# Designing a minibinder against an Smr domain

A phenylalanine sits midway along a strand of our target, an Smr domain-containing protein from Alphaproteobacteria, with small residues on either side and arginines and lysines around the wider site.

The target: MVLHPQQIGLLPCSPPSLLEPDLSHGEAPGLDRRTQTKMRRGQVDIEARIDLHGMTQAQAHRELGGFLFDQQAMGRRSVLVITGKGAGGEGVLREAVPRWLNEGDNRRMVRAFSHAAPKDGGEGALYVLLKRLK

The starting binder, 81 residues long: RDDDETEDEIFEFFEEFLEEFEIDEEEFDEILDFYAEVFDELRDAGEDIIHLEFWFNDDDYWIEFEYDFNTDELRAWVYRN

Structure prediction before any mutation:
Amino acid sequence: MVLHPQQIGLLPCSPPSLLEPDLSHGEAPGLDRRTQTKMRRGQVDIEARIDLHGMTQAQAHRELGGFLFDQQAMGRRSVLVITGKGAGGEGVLREAVPRWLNEGDNRRMVRAFSHAAPKDGGEGALYVLLKRLK
Amino acid sequence: RDDDETEDEIFEFFEEFLEEFEIDEEEFDEILDFYAEVFDELRDAGEDIIHLEFWFNDDDYWIEFEYDFNTDELRAWVYRN
């Protein structure tokens, strides 16, 4: 039996608890949505990017917020946020930016994010999906 | 390869998961499109794990979602504000 997420949603916010839902049946109908998604697949459609590497945390935090606001106002969906950390071992922004995306005004603008593929910066970058303005 | 079958299982998980929360159709479409694009990029790059975070229902819920390409295990953590 697969646990309902509502029952699991009482877990602490951080650190995340591991849950192993068992999705045993792949009989997904051929939905129009799924078909459209498969037809559009290939690459993340990066519509804008910001490079925060080399900035102080205070500078990067301000630049990120302004960037997200401007891109959302333009109606852009997927952006790339480069934190730096493709080389050299500096992890401060890499660790901080995901937290900032979860906080304050940024959280209200961000729908989702994921680490980027190596061609787009790998662990030194994030794909970020912005909420649409309604 | 079983990529299509794996994606179908993950897609079904998303559908069951998001139906439980009665997610807005536009939010669901946005998240699904984003996930599918990220899945393809990371799979094609040979990555071991997809880690995706998203919010829905006026930010009442935050989800961390992980899929491990090596073990075919799907994990999700749900946080409530």
């Amino acid at each position: 039996m697969v646990l309902h997420p509502q029952q699991i949603g009482l877990l602490p916010c951080s650190p995340p608890s591991l849950l192993e839902p068992d999705l045993s049946h792949g009989e997904a109908p051929g939905l129009d949505r799924r078909t459209q998604t498969k037809m559009r697949r290939g690459q993340v459609d990066i519509e804008a990017r910001i490079d925060l590497h080399g900035m102080t945390q205070a500078q990067a935090h301000r630049e990120l917020g302004g960037f997200l606001f401007d891109q959302q106002a333009m109606g852009r969906r997927s952006v790339l946020v480069i934190t730096g950390k493709g080389a050299g071992g500096e992890g401060v922004l890499r660790e901080a930016v995901p937290r900032w995306l979860n906080e304050g005004d940024n959280r209200r603008m961000v729908r989702a994010f994921s680490h980027a593929a190596p061609k787009d910066g790998g662990e030194g970058a994030l794909y970020v999906l912005l909420k649409r303005l309604k | 390869r079983d990529d299509d079958e794996t994606e179908d299982e993950i897609f079904e998980f998303f559908e069951e998961f998001l139906e439980e929360f009665e997610i807005d159709e536009e939010e669901f479409d946005e998240i699904l499109d984003f996930y599918a694009e990220v899945f393809d990029e990371l799979r094609d790059a040979g990555e071991d794990i997809i880690h995706l975070e998203f919010w829905f229902n006026d930010d009442d819920y935050w989800i961390e979602f992980e899929y491990d390409f090596n073990t075919d295990e799907l994990r999700a953590w749900v946080y409530r504000n």

That phenylalanine is the target's Phe113. The binder's first strand pairs with it through backbone hydrogen bonds, while the binder's acidic second helix lies alongside. Every complex here is a model, and every binding outcome is a prediction rather than a measurement. We compare each variant with the reference, the best design so far, and all substitutions are in the binder.

## 1. E41N

Glu41, in the second helix, touches the target's Gln43, hydrogen-bonds to the Val44 backbone and forms a salt bridge with Lys119, though it lies near Asp120, a like charge. Asparagine here is computed to be neutral, so the reference stands. Asn41 hydrogen-bonds to the target's Tyr127, and the binder moves, bringing its Phe11 against Thr37. These gains may offset the lost salt bridge.

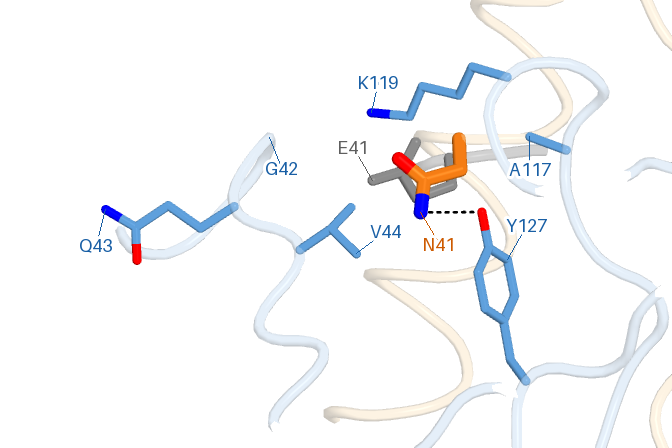
E41N near target Val44, Lys119 and Tyr127, with the old side chain gray, the new one orange and target residues blue. Only one of the repeated predictions is pictured each time, with dashes for its possible hydrogen bonds; the text follows the consensus of the predictions, so the two can differ.

## 2. F34M

On the same helix, Phe34 rests against the target's Ala112, Phe113, Ser114, Tyr127 and Leu129. The change to methionine is computed to be unfavorable, and we keep phenylalanine. The variant has no reliable placement, so its contacts cannot be read. A flexible chain probably covers this patch less well than a broad, rigid ring.

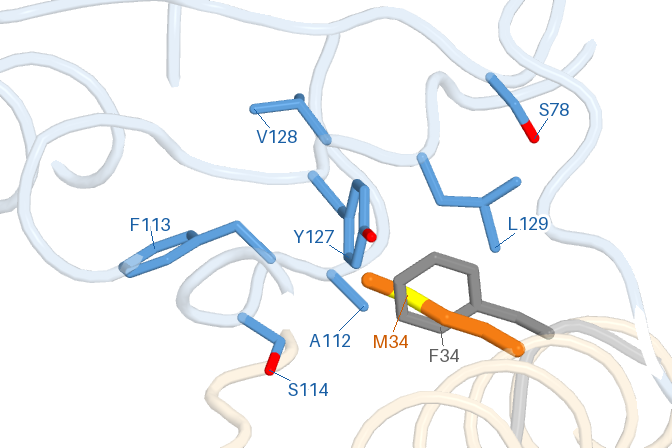
F34M beside target Ala112, Phe113, Ser114, Tyr127 and Leu129.

## 3. L52M

Leu52, in the first strand, only grazes the target's Ala112, Phe113 and Ser114. Methionine is computed to be favorable, and this variant becomes the reference. Met52 settles against Ser114, perhaps because an unbranched chain reaches where leucine cannot. The binder also repositions, giving up some contacts, including the salt bridge from its Asp33 to the target's Arg40.

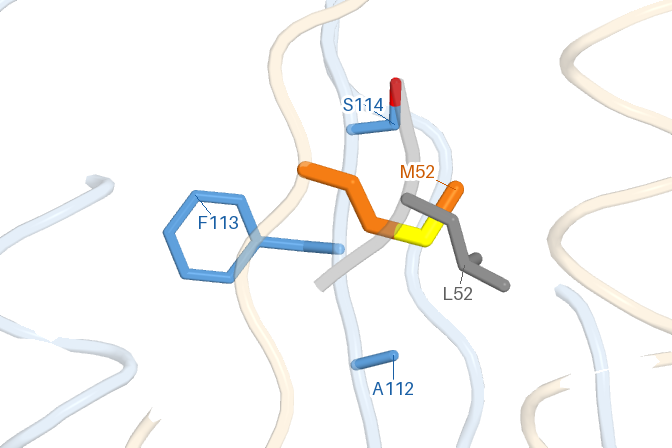
L52M beside target Ala112, Phe113 and Ser114.

## 4. E30S

Glu30, in the second helix, makes salt bridges with the target's Arg77, Arg111 and Arg132. Serine is computed to make no real difference and is not adopted. Ser30 hydrogen-bonds to Arg77, and the binder's Asp59 comes against the target's Arg107. Apparently the glutamate's salt bridges add little net benefit, as often happens where charges can also interact with water.

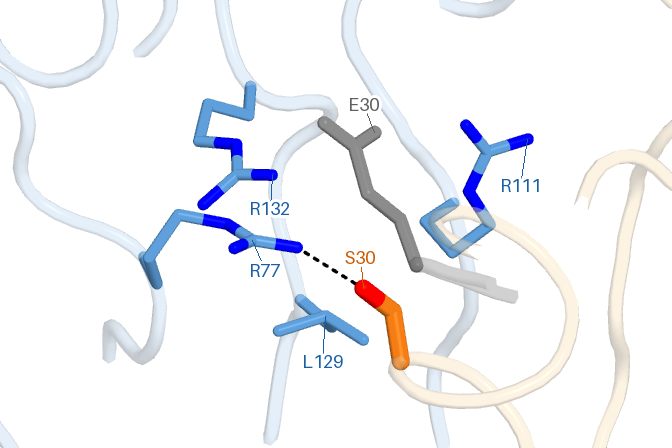
E30S among target Arg77, Arg111 and Arg132.

## 5. F54K

Phe54, in the first strand, lies against the target's Ala112. Putting lysine here is computed to be strongly unfavorable, and the reference is unchanged. No dependable complex emerges. The likely trouble is that a positive charge replaces a nonpolar contact on an already basic surface, and the binder's own fold may also need the ring.

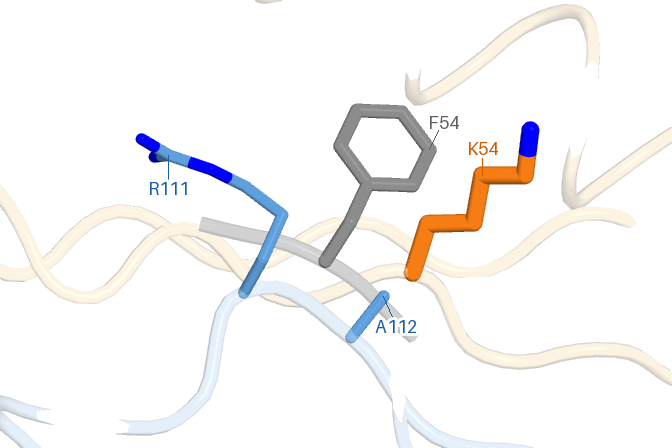
F54K beside target Arg111 and Ala112.

## 6. E30D/E37S

We return to Glu30, which pairs with the target's Arg77, Arg111 and Arg132, and also change Glu37, which touches the target's Val44. Together the substitutions are computed to be favorable, and both enter the reference.

Asp30 still pairs with Arg77 and Arg132, and Ser37 still meets Val44. As the binder adjusts, its Glu26 reaches Arg132, its Asp33 regains Arg40 and its Asp59 contacts Arg107. Shorter side chains may let the helix sit more comfortably, but we cannot credit either substitution alone.

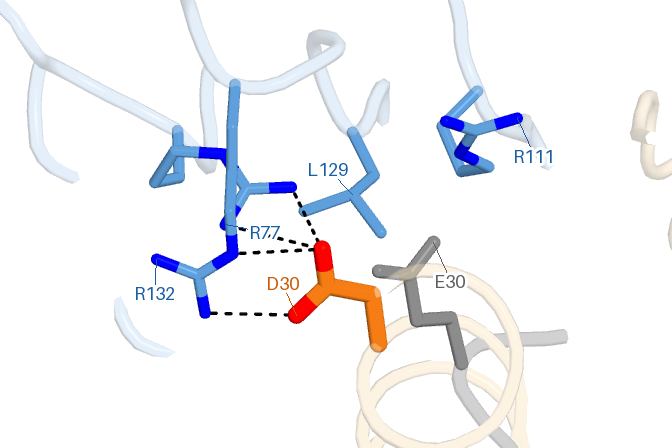
E30D among target Arg77, Arg111 and Arg132.

## 7. A45N

Ala45, late in the second helix, touches the target's Pro118. Asparagine is computed to be unfavorable, so alanine stays. Asn45 contacts both Ala117 and Pro118, but the binder is displaced, and its Glu41 loses Gln43 and the Val44 backbone while moving against Lys119. A larger, polar group seems a poor match for this nonpolar spot.

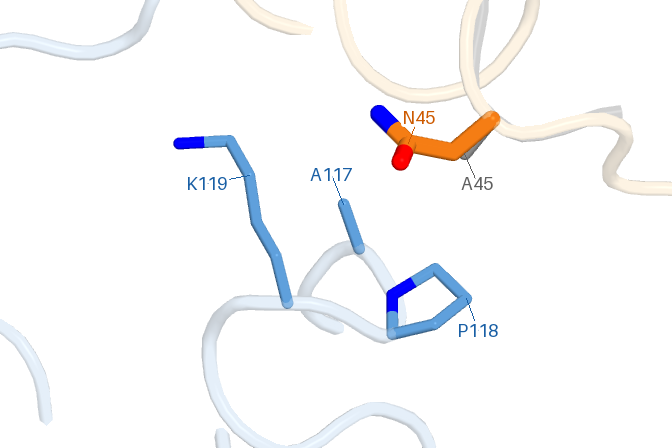
A45N near target Ala117, Pro118 and Lys119, with the old binder laid onto the new pose.

## 8. F21Y/D30E

Phe21 sits in a loop with no consistent target contact, while Asp30 pairs with the target's Arg77 and Arg132. This combination is computed to be unfavorable, and neither substitution is kept. Tyr21 just brushes the target's Ile8. Glu30 recovers Arg111, but the binder's Glu26 slips off Arg132. The result fits a preference for aspartate at position 30, though the tyrosine could equally be responsible.

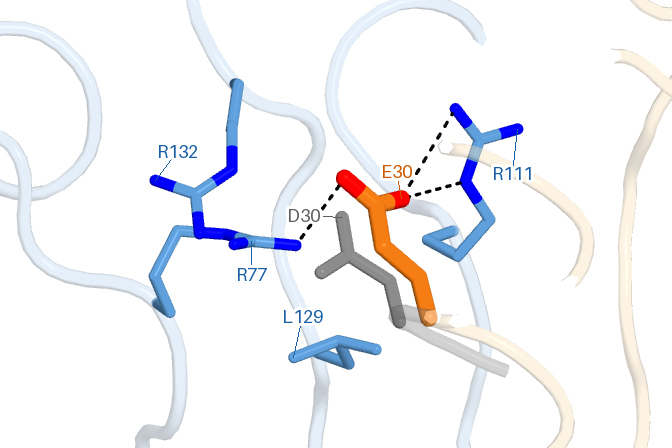
D30E among target Arg77, Arg111 and Arg132.

## 9. E26D/V38P

Both positions lie in the second helix, where Glu26 forms salt bridges with the target's Arg132 and Lys134, and Val38 leans on the target's Tyr127. The variant is computed to be strongly unfavorable and is set aside. Its position on the target is uncertain. Proline is the natural suspect, since it breaks a helix's backbone hydrogen bonding, but its effect is not separated from the aspartate's.

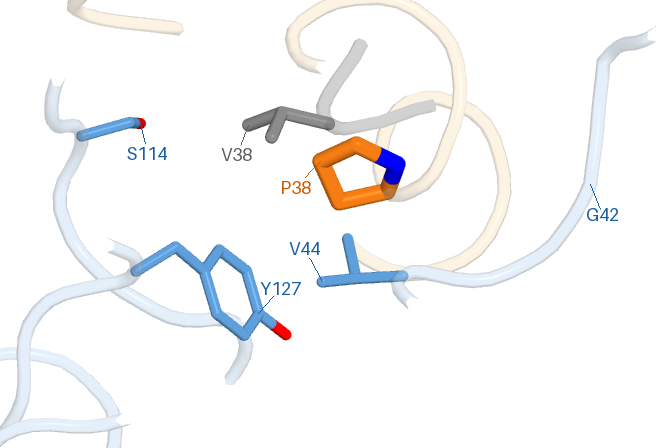
V38P near target Val44, Ser114 and Tyr127, with the variant laid onto the earlier design's pose.

## 10. A45D/A76Q

Ala45 meets the target's Pro118, and Ala76, in the third strand, meets the target's Ile8. Replacing both is computed to be unfavorable, so the alanines remain. Asp45 touches Ala117 and Pro118, while Gln76 and the binder's Phe17 both lose Ile8. As with Asn45, a polar group faces a nonpolar surface, although the lost Ile8 contacts may matter too.

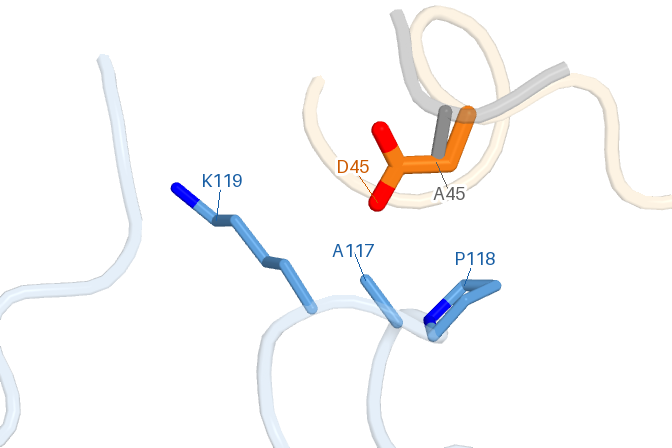
A45D near target Ala117, Pro118 and Lys119.

## 11. D8N

In the reference, Asp8 of the first helix makes only glancing contact with the target's Lys38. Removing its charge is computed to be neutral, and we retain aspartate. Asn8 skims the target's Arg41 instead, and a rearrangement brings the binder's Glu73 against Leu10. So marginal a contact probably has little to lose.

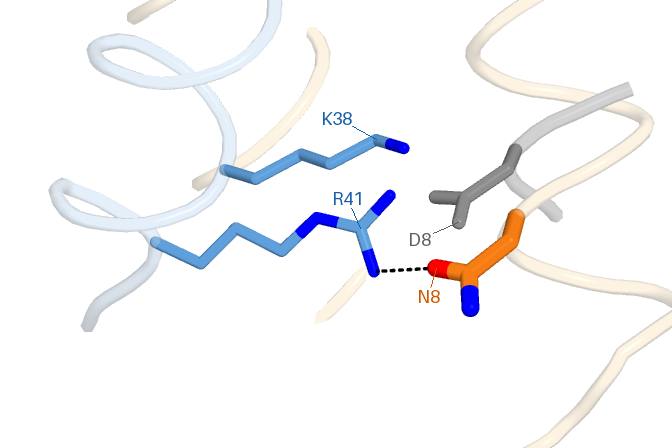
D8N near target Lys38 and Arg41.

## 12. E22M

Glu22, a loop residue, has no lasting contact with the target. With methionine, predicted binding is essentially unchanged, and the reference holds. Met22 finds no partner either. Elsewhere, the binder's Glu12 gains a salt bridge to the target's Arg34, while its Phe17 and Asp59 leave Ile8 and Arg107, changes that may roughly cancel.

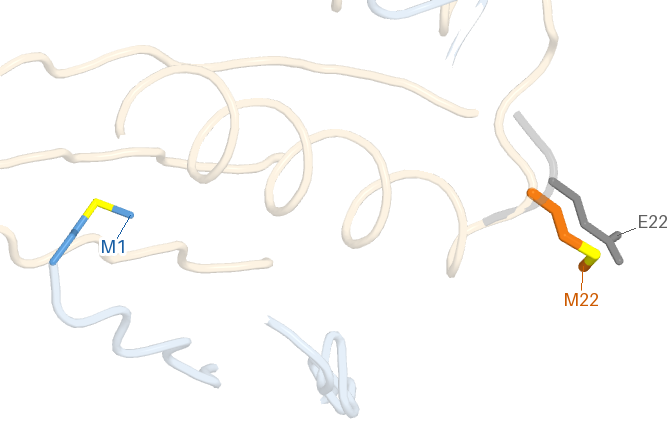
E22M with target Met1.

## 13. E12I/L42A

Glu12, in the first helix, holds no regular target contact in the reference, and Leu42, in the second, rests on the target's Ala117. The pair of substitutions is computed to be unfavorable and is dropped. Ile12 now touches the target's Arg34, but Ala42 falls short of the surface. Losing leucine's nonpolar contact is a plausible cost, as is removing an acid near arginine; this variant cannot distinguish them.

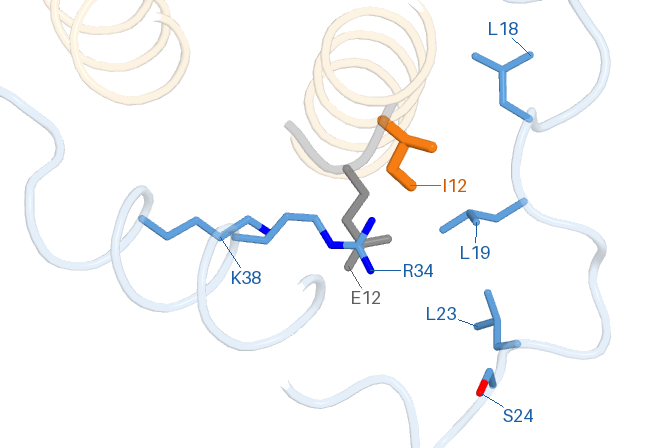
E12I near target Arg34 and Lys38.

## 14. I50M

Ile50, in the first strand, does not consistently touch the target. Methionine here is computed to be favorable, giving us a new reference. Met50 makes no stable target contact either, although the binder resettles and its Glu12 forms a salt bridge with the target's Arg34. That bridge also appeared in the neutral E22M variant, so the contacts do not really explain the gain.

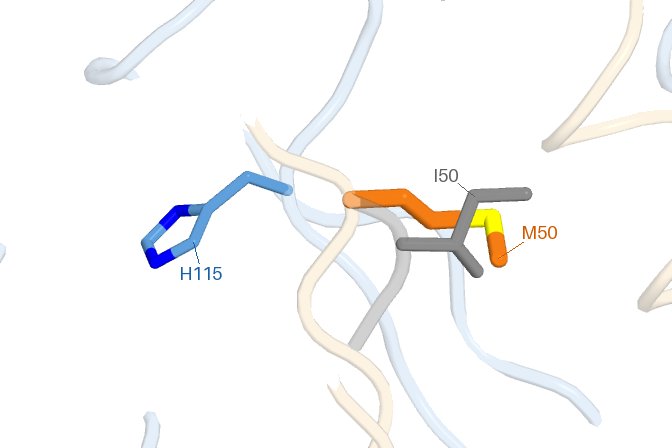
I50M near target His115.

## 15. E26Q

Glu26 now lies against the target's Arg132. Glutamine is computed to be neutral and is not carried forward. Gln26 preserves that contact, while the binder's Asp8 drifts off the target's Arg34. In this reference, the charge at position 26 appears dispensable.

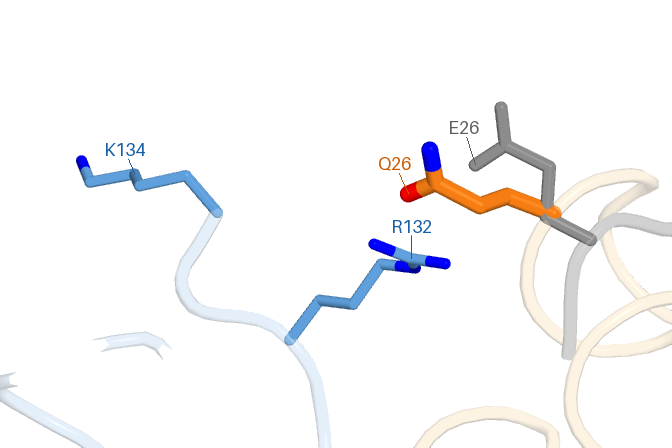
E26Q near target Arg132 and Lys134.

## 16. E27H/W55Y

Glu27, in the second helix, forms salt bridges with the target's Arg77 and Arg111 and hydrogen-bonds to the Arg132 backbone. Trp55, in the first strand, hydrogen-bonds to the target's Asn102, lies against Asn102 and Arg107, and pairs its backbone with Arg111. Changing both is computed to be strongly unfavorable, and the reference stays.

His27 merely rests against Arg132. Tyr55 keeps the backbone pairing and touches Asn102, Val110 and Phe113, but loses Arg107 and the hydrogen bond to Asn102. Either residue's losses could account for the drop, which new contacts from the first helix do not rescue.

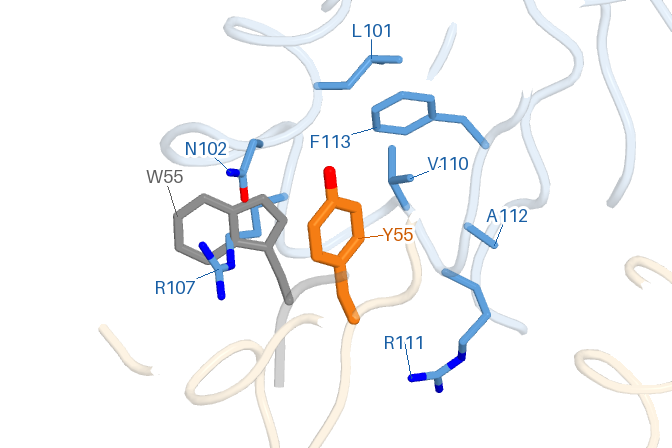
W55Y among target Asn102, Arg107, Val110, Arg111 and Phe113.

## 17. E53W

Glu53, in the first strand, lies against the target's Phe113 and shares a backbone hydrogen bond with it. Tryptophan is computed to be neither favorable nor unfavorable, so glutamate remains. Trp53 keeps that bond and extends over Ser114 and His115. However, the binder's Asp8, Glu12 and Phe28 lose contacts with Lys38, Arg34 and Arg33, respectively, which may cancel the added coverage.

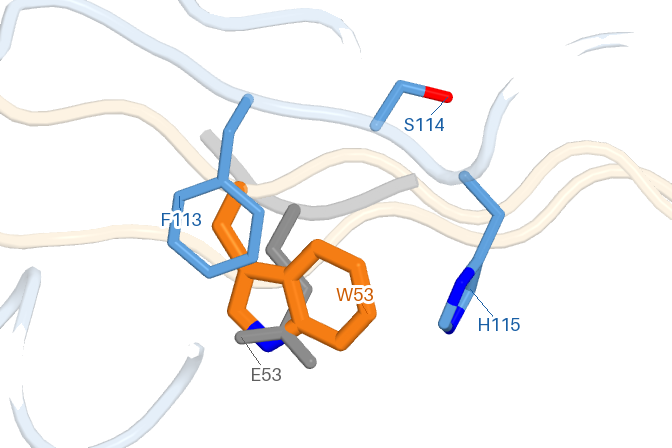
E53W beside target Phe113, Ser114 and His115.

## What this target wants

The best design is the reference from variant 14, carrying E30D/E37S/I50M/L52M. It is predicted to bind far better than the starting design, with a confidently modeled interface.

Its sequence: RDDDETEDEIFEFFEEFLEEFEIDEEEFDDILDFYASVFDELRDAGEDIMHMEFWFNDDDYWIEFEYDFNTDELRAWVYRN

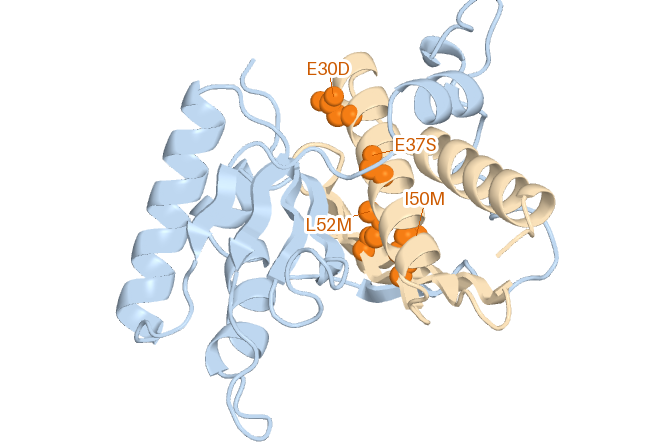
The whole final complex, with the target pale blue, the binder pale orange and side chains that differ from the start as orange spheres.

The predictions favor a binder strand that pairs with the target from Arg111 to Ser114, supported by nonpolar side chains. Aromatic rings suit binder positions 34 and 54, both against the target's Ala112, and methionine suits position 52, against Ser114. Methionine is also favored at position 50, for reasons that remain unclear.

Around this center, the models favor acids facing the target's arginines, especially the binder's Glu27 and Asp30, along with Trp55 by the target's Asn102 and Arg107. Ser37 and Leu42 are also worth keeping. The support for all of these comes from paired substitutions, so their individual roles are less certain. Not every charge matters, since uncharged replacements at binder positions 8, 26, 30 and 41 are computed to be neutral.

Finally, the predictions favor a small, nonpolar residue at position 45, against the target's Pro118. They argue against larger polar groups there, against lysine at position 54 or methionine at position 34, and probably against proline within the second helix.